User: Which surface of the target does this binder cover? The target belongs to the GroES chaperonin family and comes from an uncultured Caudovirales phage.
Target sequence: MSMTENAVLDPLTDDIEWFFPEVSAGMEPFGSRILVQIRGVKEKLSPFLYVPEKTQEIQRDNTQVAKVIAVGPLAYKSRDTMTDWPEGAWCKPGDYVWLPKYGGDRFEVNLKKPLHHAKYGKVEKVQFAIFDDLNILTRVPDPLVMPFFLGA
Starting binder, a 93-residue minibinder: PLLTRKELQYLIDLVRYYDYAVANGEDDDDTIDYLADERGRVLEVVLKEDDPERYRRLMEIRRRYADNRREQARLLRDMLAEEVREQERRRAQ

Expert: It covers a largely greasy surface with polar spots. One part is the target's loop from Leu45 to Pro52, which includes Phe48, Leu49 and Val51. Beside it lies a short helical stretch with Lys54, Thr55, Ile58 and Gln59, and then a loop running from Phe149 to Ala152. The target's Lys42 adds positive charge at one edge. The binder lays its helices 1 and 2 across this surface. Everything said here about structure or binding is inferred by computation; none of it has been observed in an experiment.

User: Start with helix 2 of the binder. Arg41 hydrogen-bonds to the backbone of the target's Tyr50 and rests against its Pro52. What does lysine in place of Arg41 do to affinity for the target?

Expert: It reduces it, and by a large predicted margin, so the starting design remains the incumbent. The model finds no reliable placement for this variant, so there are no new contacts to read. Lysine keeps the positive charge, which suggests that charge alone does not replace arginine's broader hydrogen-bonding group.

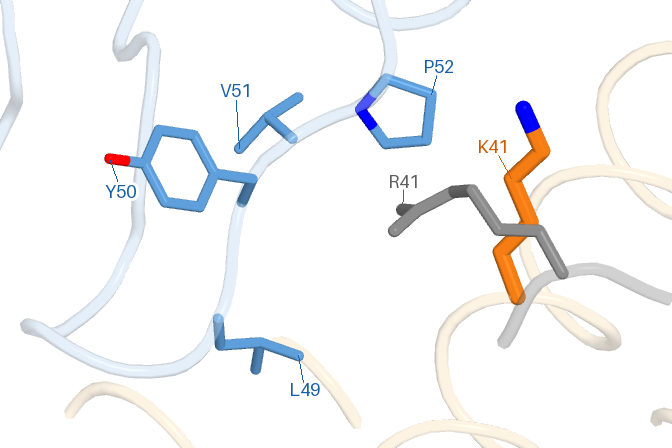
Lysine in place of the binder's Arg41, with the old side chain gray, the new one orange and the target's Leu49, Tyr50, Val51 and Pro52 blue. These views use one predicted model apiece and draw its polar contacts as dashes; the text follows the consensus of the predictions, so the two can differ.

User: True or false: with proline in place of Arg41, which makes those same contacts with Tyr50 and Pro52, the variant would outperform the incumbent in binding the target.

Expert: False. It is predicted to underperform badly, and the incumbent stays. Again the complex has no dependable modelled position. Proline has no polar group to offer Tyr50 and tends to disrupt helices, so either could plausibly contribute.

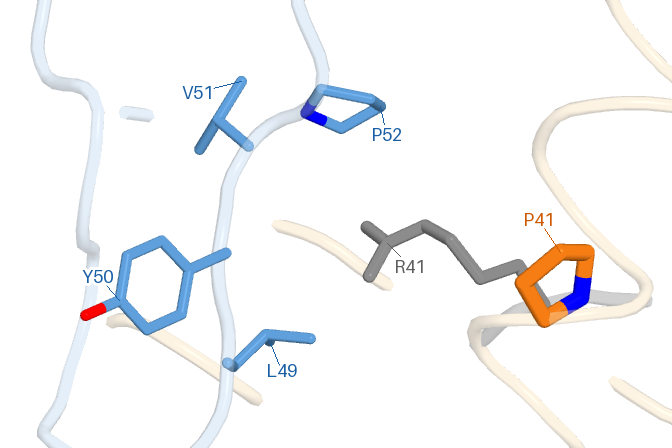
Proline in place of the binder's Arg41, laid onto the earlier design's pose, with the target's Leu49, Tyr50, Val51 and Pro52.

User: Now a double variant: lysine in place of Arg41, plus arginine in place of Ala81. Ala81 sits on helix 4 and has no steady contact with the target. Does the pair strengthen or weaken the complex?

Expert: It weakens it, with a large predicted loss, and the incumbent is kept. No trustworthy pose emerges, so any contact by Arg81 is unknown. The lysine mutation alone already carries a large predicted penalty, and the added arginine evidently does not rescue it.

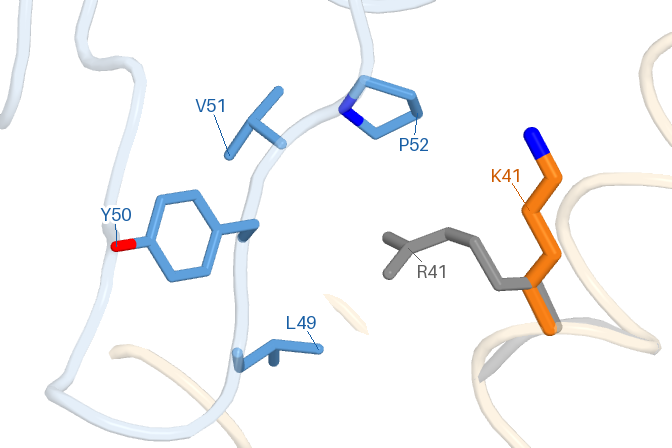
Lysine in place of the binder's Arg41, from the double variant laid onto the earlier design's pose, with the target's Leu49, Tyr50, Val51 and Pro52.

User: Move to helix 1. The binder's Lys6 sits close to the target's Lys42, two like charges. Is the variant with aspartate in place of Lys6 going to bind the target worse?

Expert: No, better: the model predicts a clear gain, and this variant becomes the incumbent. Asp6 forms a salt bridge with the target's Lys42, and the neighboring Glu7 now also touches the target's Leu45. The likely reason is simple: a repulsion between like charges becomes an attraction between opposite ones.

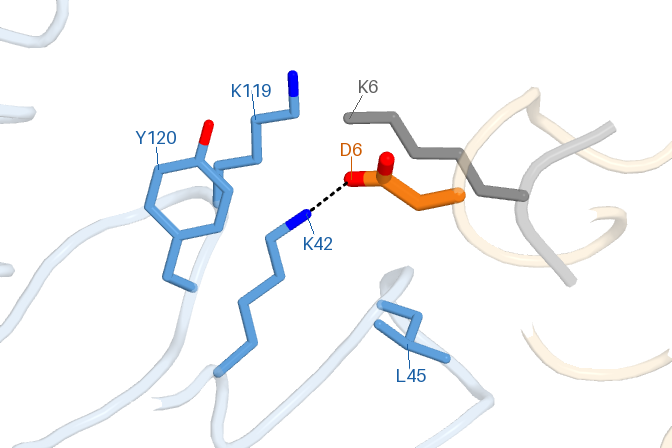
Aspartate in place of the binder's Lys6, with the target's Lys42, Leu45, Lys119 and Tyr120.

User: Back to Arg41, still bonded to the backbone of Tyr50 and resting on Pro52. Where does the variant with glutamate in place of Arg41 stand relative to the incumbent in binding the target?

Expert: Far behind it, by prediction, so the incumbent with Asp6 stands. The modelled complex is too uncertain to show what Glu41 would touch. Glutamate is polar but reverses the charge, and it apparently cannot take over arginine's role here.

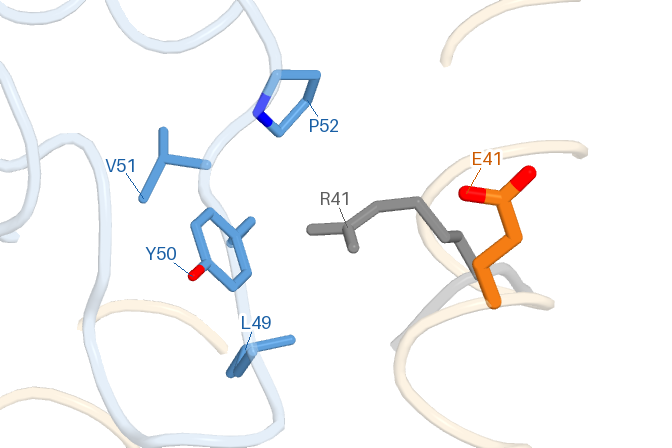
Glutamate in place of the binder's Arg41, with the target's Leu49, Tyr50, Val51 and Pro52.

User: Suppose tyrosine were present in place of Arg41, giving up the same two contacts. Would this become a poorer binder of the target?

Expert: Yes, a much poorer one by prediction, and the incumbent is unchanged. Once more there is no pose firm enough to interpret. Tyrosine brings an aromatic ring and a hydroxyl but no charge, and that mixture does not seem to substitute for arginine.

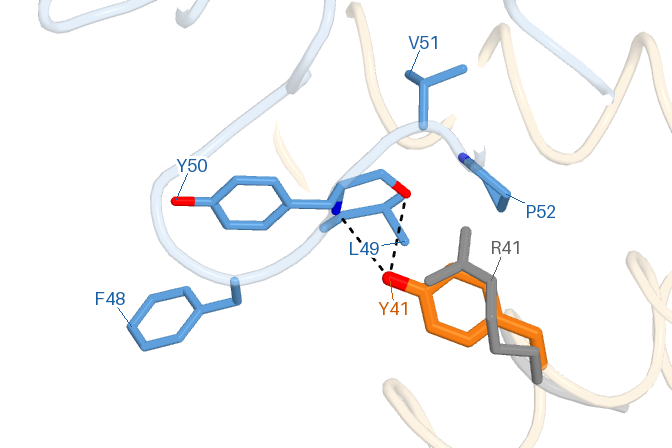
Tyrosine in place of the binder's Arg41, with the target's Phe48, Leu49, Tyr50, Val51 and Pro52.

User: Two mutations on helix 1: isoleucine in place of Asp13, which touches the target's Phe149 and Leu150, and tryptophan in place of Tyr20, which hydrogen-bonds to the target's Lys101 and touches Leu150. What does the pair do to affinity?

Expert: It reduces it; the predicted loss is plain, and neither mutation is kept. The binder shifts on the surface. Ile13 now meets only the target's Gln59, while Trp20 reaches Ile58, Asn62 and Leu150 but loses the bond to Lys101. Elsewhere, the binder's Tyr34 loses Ile58 and Arg41 loses Pro52. A greasy isoleucine facing polar Gln59 looks like a poor match, though the two mutations' shares cannot be separated.

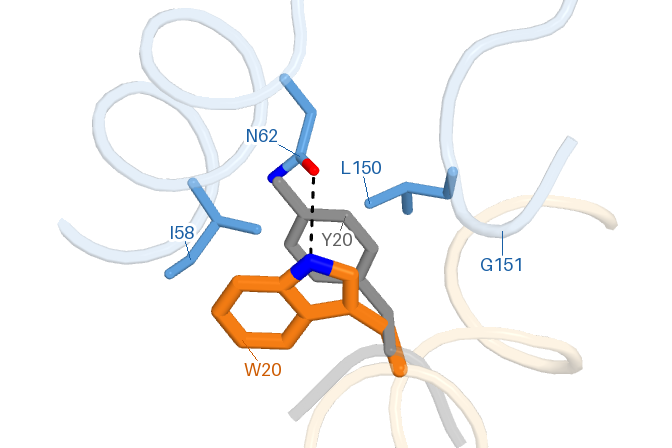
Tryptophan in place of the binder's Tyr20, with the old binder laid onto the new pose and the target's Ile58, Asn62, Leu150 and Gly151.

User: The same two positions again, from the same contacts: tyrosine in place of Asp13 and methionine in place of Tyr20. True or false: this variant would outperform the incumbent.

Expert: True. It is predicted to outperform it by a large margin, and both mutations are carried forward. Tyr13 touches the target's Thr55, Phe149 and Leu150, and Met20 touches Leu150 and Gly151, without the former bond to Lys101. The binder's Thr4 also gains a hydrogen bond to the backbone of the target's Leu45, and its Gln9 meets Ala152. Replacing a charged aspartate with an aromatic residue beside Phe149 and Leu150 probably helps, but the credit belongs to the pair.

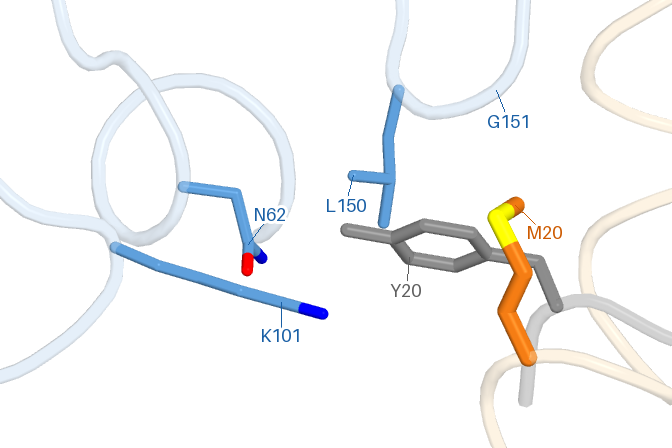
Methionine in place of the binder's Tyr20, with the target's Asn62, Lys101, Leu150 and Gly151.

User: Next, alanine in place of Glu7 and isoleucine in place of the new Tyr13. Glu7 hydrogen-bonds to the target's Ser46 and touches Leu45, Ser46 and Leu49; Tyr13 touches Thr55, Phe149 and Leu150. Does this pair strengthen or weaken the complex?

Expert: It weakens it, with a large predicted drop, so the incumbent keeps Glu7 and Tyr13. The model cannot place the complex with confidence. Alanine gives up Glu7's polar group and isoleucine gives up an aromatic ring, but nothing shows which loss matters more.

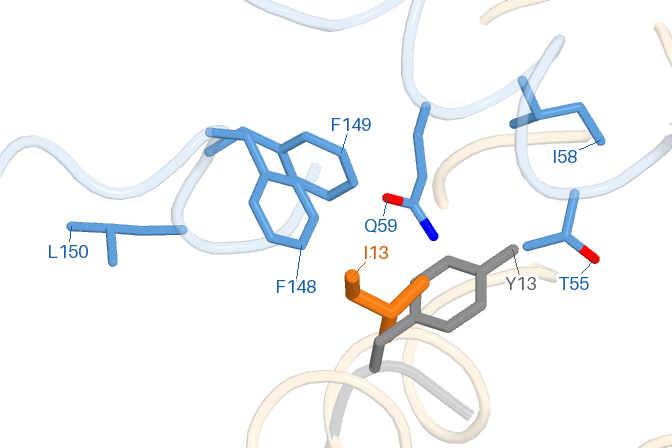
Isoleucine in place of the binder's Tyr13, with the target's Thr55, Ile58, Gln59, Phe148, Phe149 and Leu150.

User: Try glutamine at two places: in place of Tyr13, with its contacts to Thr55, Phe149 and Leu150, and in place of Asn24, which hydrogen-bonds to the target's Tyr102. Is this variant going to bind the target worse?

Expert: Yes, worse, by a plain predicted margin, and the incumbent holds. Gln13 bonds to the target's Gln59 but keeps only Phe149 from the old contacts. Gln24 bonds to Asn62 and still touches Tyr102. The binder's Arg16 also loses its bond to the backbone of Gly151. Exchanging an aromatic side chain for a polar one on greasy ground may explain part of this, but the pair is not separated.

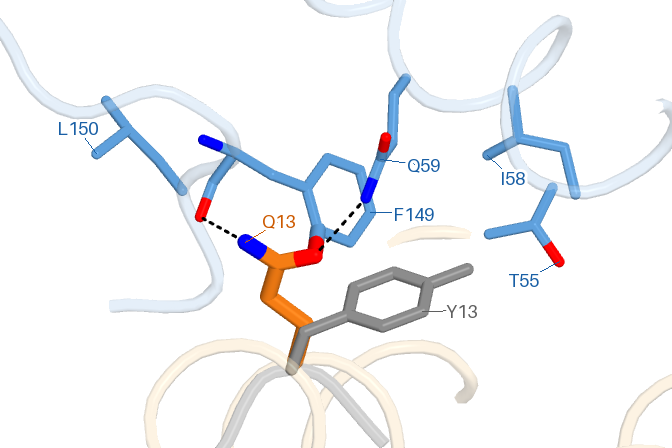
Glutamine in place of the binder's Tyr13, with the target's Thr55, Ile58, Gln59, Phe149 and Leu150.

User: Then take Tyr13 alone, with those same three contacts, and put phenylalanine in its place. Where does that variant stand relative to the incumbent?

Expert: Behind it, with a plain predicted loss; Tyr13 stays. Phe13 actually touches more of the target: Thr55, Ile58, Gln59, Phe148 and Phe149. Yet it loses Leu150, and contacts by the binder's Gln9, Tyr10 and Tyr17 with that end of the surface drop away. The only chemical change is the missing hydroxyl, so its polarity seems to matter, although Tyr13 shows no hydrogen bond that would explain why.

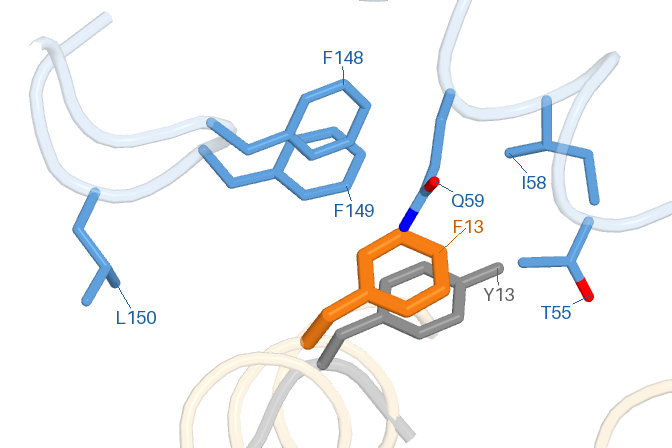
Phenylalanine in place of the binder's Tyr13, with the target's Thr55, Ile58, Gln59, Phe148, Phe149 and Leu150.

User: On helix 2, Val45 touches the target's Phe48 and Leu49. Suppose histidine were present in place of Val45. Would this become a poorer binder of the target?

Expert: No, about as good as before, by prediction. With no advantage to carry forward, the incumbent keeps valine. His45 touches the same Phe48 and Leu49, though the binder's Val42 loses its contact with Leu49. Histidine's ring can evidently rest on these greasy residues about as well as valine does.

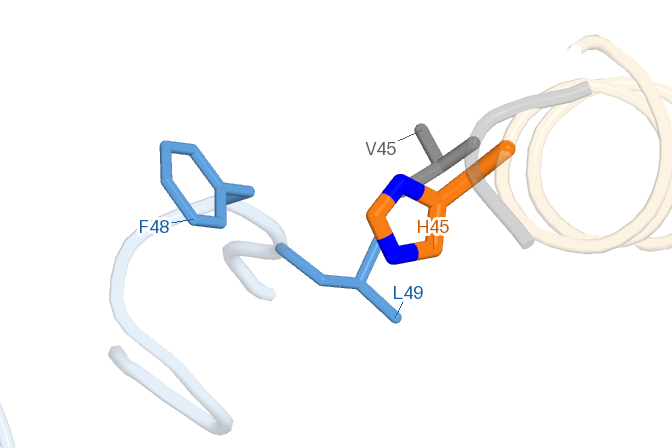
Histidine in place of the binder's Val45, with the target's Phe48 and Leu49.

User: Another pair: methionine in place of Glu7, which bonds to Ser46 and touches Leu45, Ser46 and Leu49, and leucine in place of Arg41, which bonds to the backbone of Tyr50. What does it do to affinity?

Expert: It reduces it, again by a large predicted amount, and the incumbent remains. No credible pose is available. Both replacements swap a charged side chain for a greasy one, which likely costs the polar bonds. Every other replacement of Arg41 is also predicted to do badly, so Leu41 is a fair suspect, but the share due to Met7 is unknown.

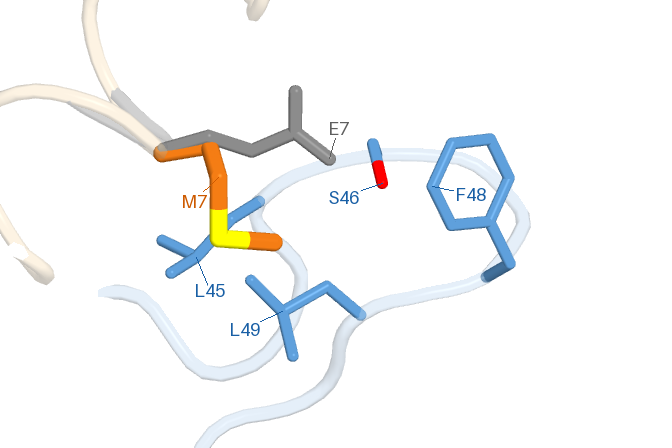
Methionine in place of the binder's Glu7, laid onto the earlier design's pose, with the target's Leu45, Ser46, Phe48 and Leu49.

User: True or false: arginine in place of Met20, which touches the target's Leu150 and Gly151, together with asparagine in place of Glu38, which rests on Pro52, would outperform the incumbent.

Expert: False. The variant is predicted to underperform by a wide margin, and neither mutation is adopted. Arg20 does bond to the backbone of Gly151 and touches Ala152, but it loses Leu150, and Asn38 makes only faint contact with Pro52 and Thr55. The binder's Thr4 and Tyr10 also lose their hydrogen bonds to the target. Charge in place of a greasy side chain near Leu150 may hurt, but the two mutations are not tested apart.

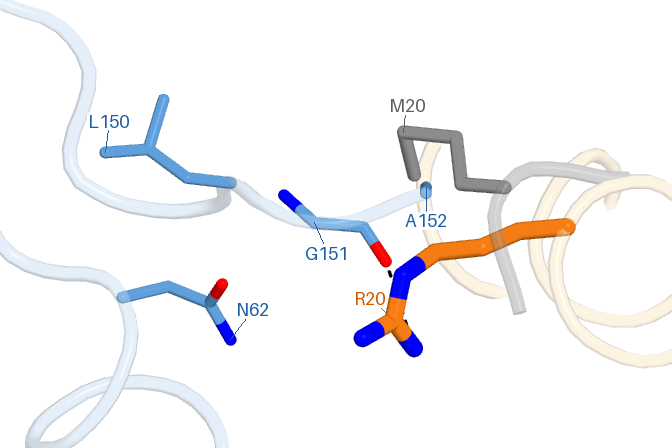
Arginine in place of the binder's Met20, with the target's Asn62, Leu150, Gly151 and Ala152.

User: Now glutamine in place of Tyr34 and tyrosine in place of Glu38. Tyr34 touches the target's Lys54, Thr55 and Ile58 and hydrogen-bonds to Thr55; Glu38 rests on Pro52. Does the pair strengthen or weaken the complex?

Expert: It weakens it, with a large predicted loss, and the incumbent is retained. The model gives no placement worth reading. Glutamine is polar but lacks the aromatic ring that covers Ile58, a plausible cost, though Tyr38 could be contributing too.

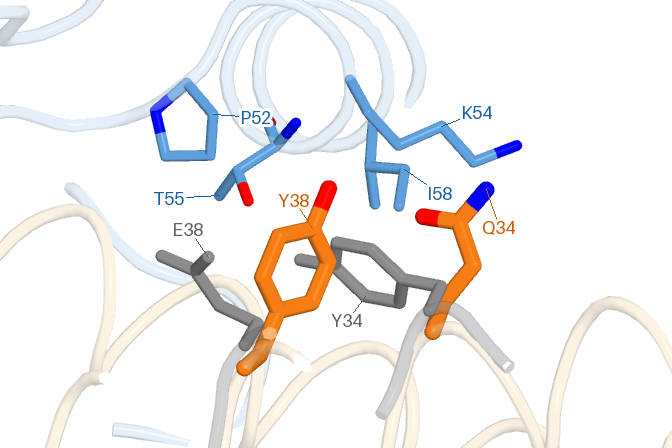
Glutamine in place of the binder's Tyr34 and tyrosine in place of its Glu38, laid onto the earlier design's pose, with the target's Pro52, Lys54, Thr55 and Ile58.

User: Isolate Tyr34, then, with the same contacts and the bond to Thr55. Is the variant with phenylalanine in its place going to bind the target worse?

Expert: Yes, much worse by prediction, so Tyr34 stays. Phe34 touches Pro52 and Lys54 but loses Thr55 and Ile58, and the binder's Asn24 loses its bond to Tyr102. Phenylalanine keeps the ring but has no hydroxyl, so the lost hydrogen bond to Thr55 is a likely cause.

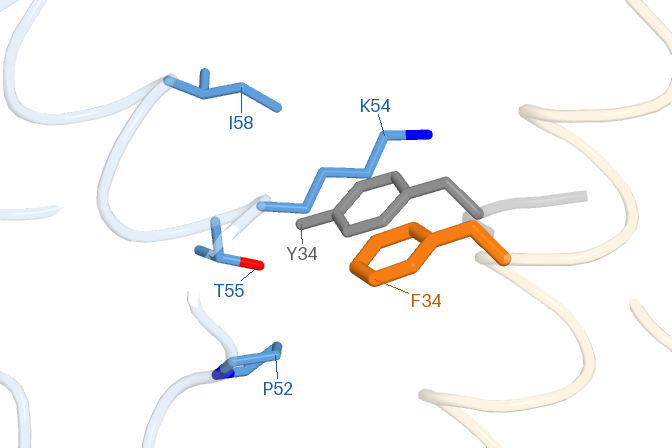
Phenylalanine in place of the binder's Tyr34, with the target's Pro52, Lys54, Thr55 and Ile58.

User: And tryptophan in place of Tyr34, which offers both a ring and a polar group? Where does that variant stand relative to the incumbent?

Expert: Far behind it, by prediction, and the incumbent is unchanged. Trp34 keeps every direct contact, including the hydrogen bond to Thr55. The losses are elsewhere: the binder's Tyr10 loses its bond to Thr55, Tyr13 shifts from Thr55 to Gln59, and Gln9 leaves Ala152. Tryptophan's extra size may disturb its neighbors, but the contacts do not fully account for so large a drop.

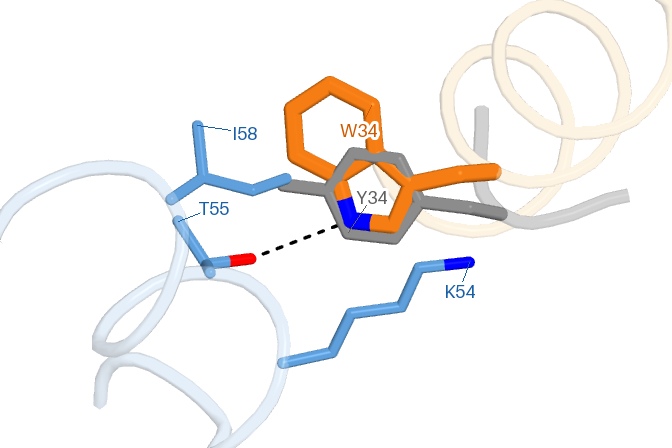
Tryptophan in place of the binder's Tyr34, with the target's Lys54, Thr55 and Ile58.

User: Which design is the overall best, then?

Expert: The incumbent that combines aspartate in place of Lys6, tyrosine in place of Asp13 and methionine in place of Tyr20. It is predicted to bind far better than the starting design, and its modelled interface is confident.
Best design: PLLTRDELQYLIYLVRYYDMAVANGEDDDDTIDYLADERGRVLEVVLKEDDPERYRRLMEIRRRYADNRREQARLLRDMLAEEVREQERRRAQ

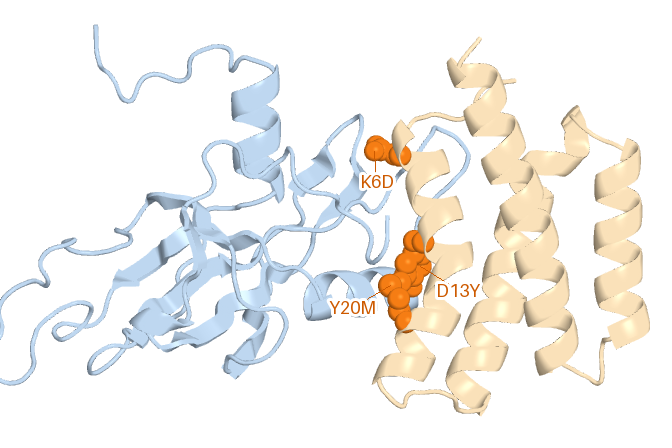
The whole final complex, with the target pale blue, the binder pale orange and the side chains that differ from the start shown as orange spheres.

User: What does this target want from a binder?

Expert: The predictions favor an acidic residue at binder position 6, facing the target's Lys42, and warn against a positive charge there. At position 13 they favor tyrosine, near Thr55, Phe149 and Leu150: phenylalanine alone is worse, while glutamine and isoleucine also do poorly, though only in paired tests. Methionine at position 20 suits the ground around Leu150 and Gly151, but its gain is shared with Tyr13.

Helix 2 is stricter. Position 34 calls for tyrosine, with its ring and its hydroxyl; phenylalanine and tryptophan each bring a large predicted loss. Position 41 calls for arginine, bonded to the backbone of Tyr50: lysine, proline, glutamate and tyrosine all fail badly as single mutations. Position 45 is more forgiving, accepting valine or histidine against Phe48 and Leu49.

Glu7, bonded to Ser46, and Glu38, beside Pro52, look worth keeping, but they are changed only alongside other mutations, so their own weight is uncertain. The broad advice is to match the greasy loops with aromatic or greasy side chains, keep the few polar bonds that anchor them, and avoid assuming that a similar residue, or even a similar set of contacts, will do the same job.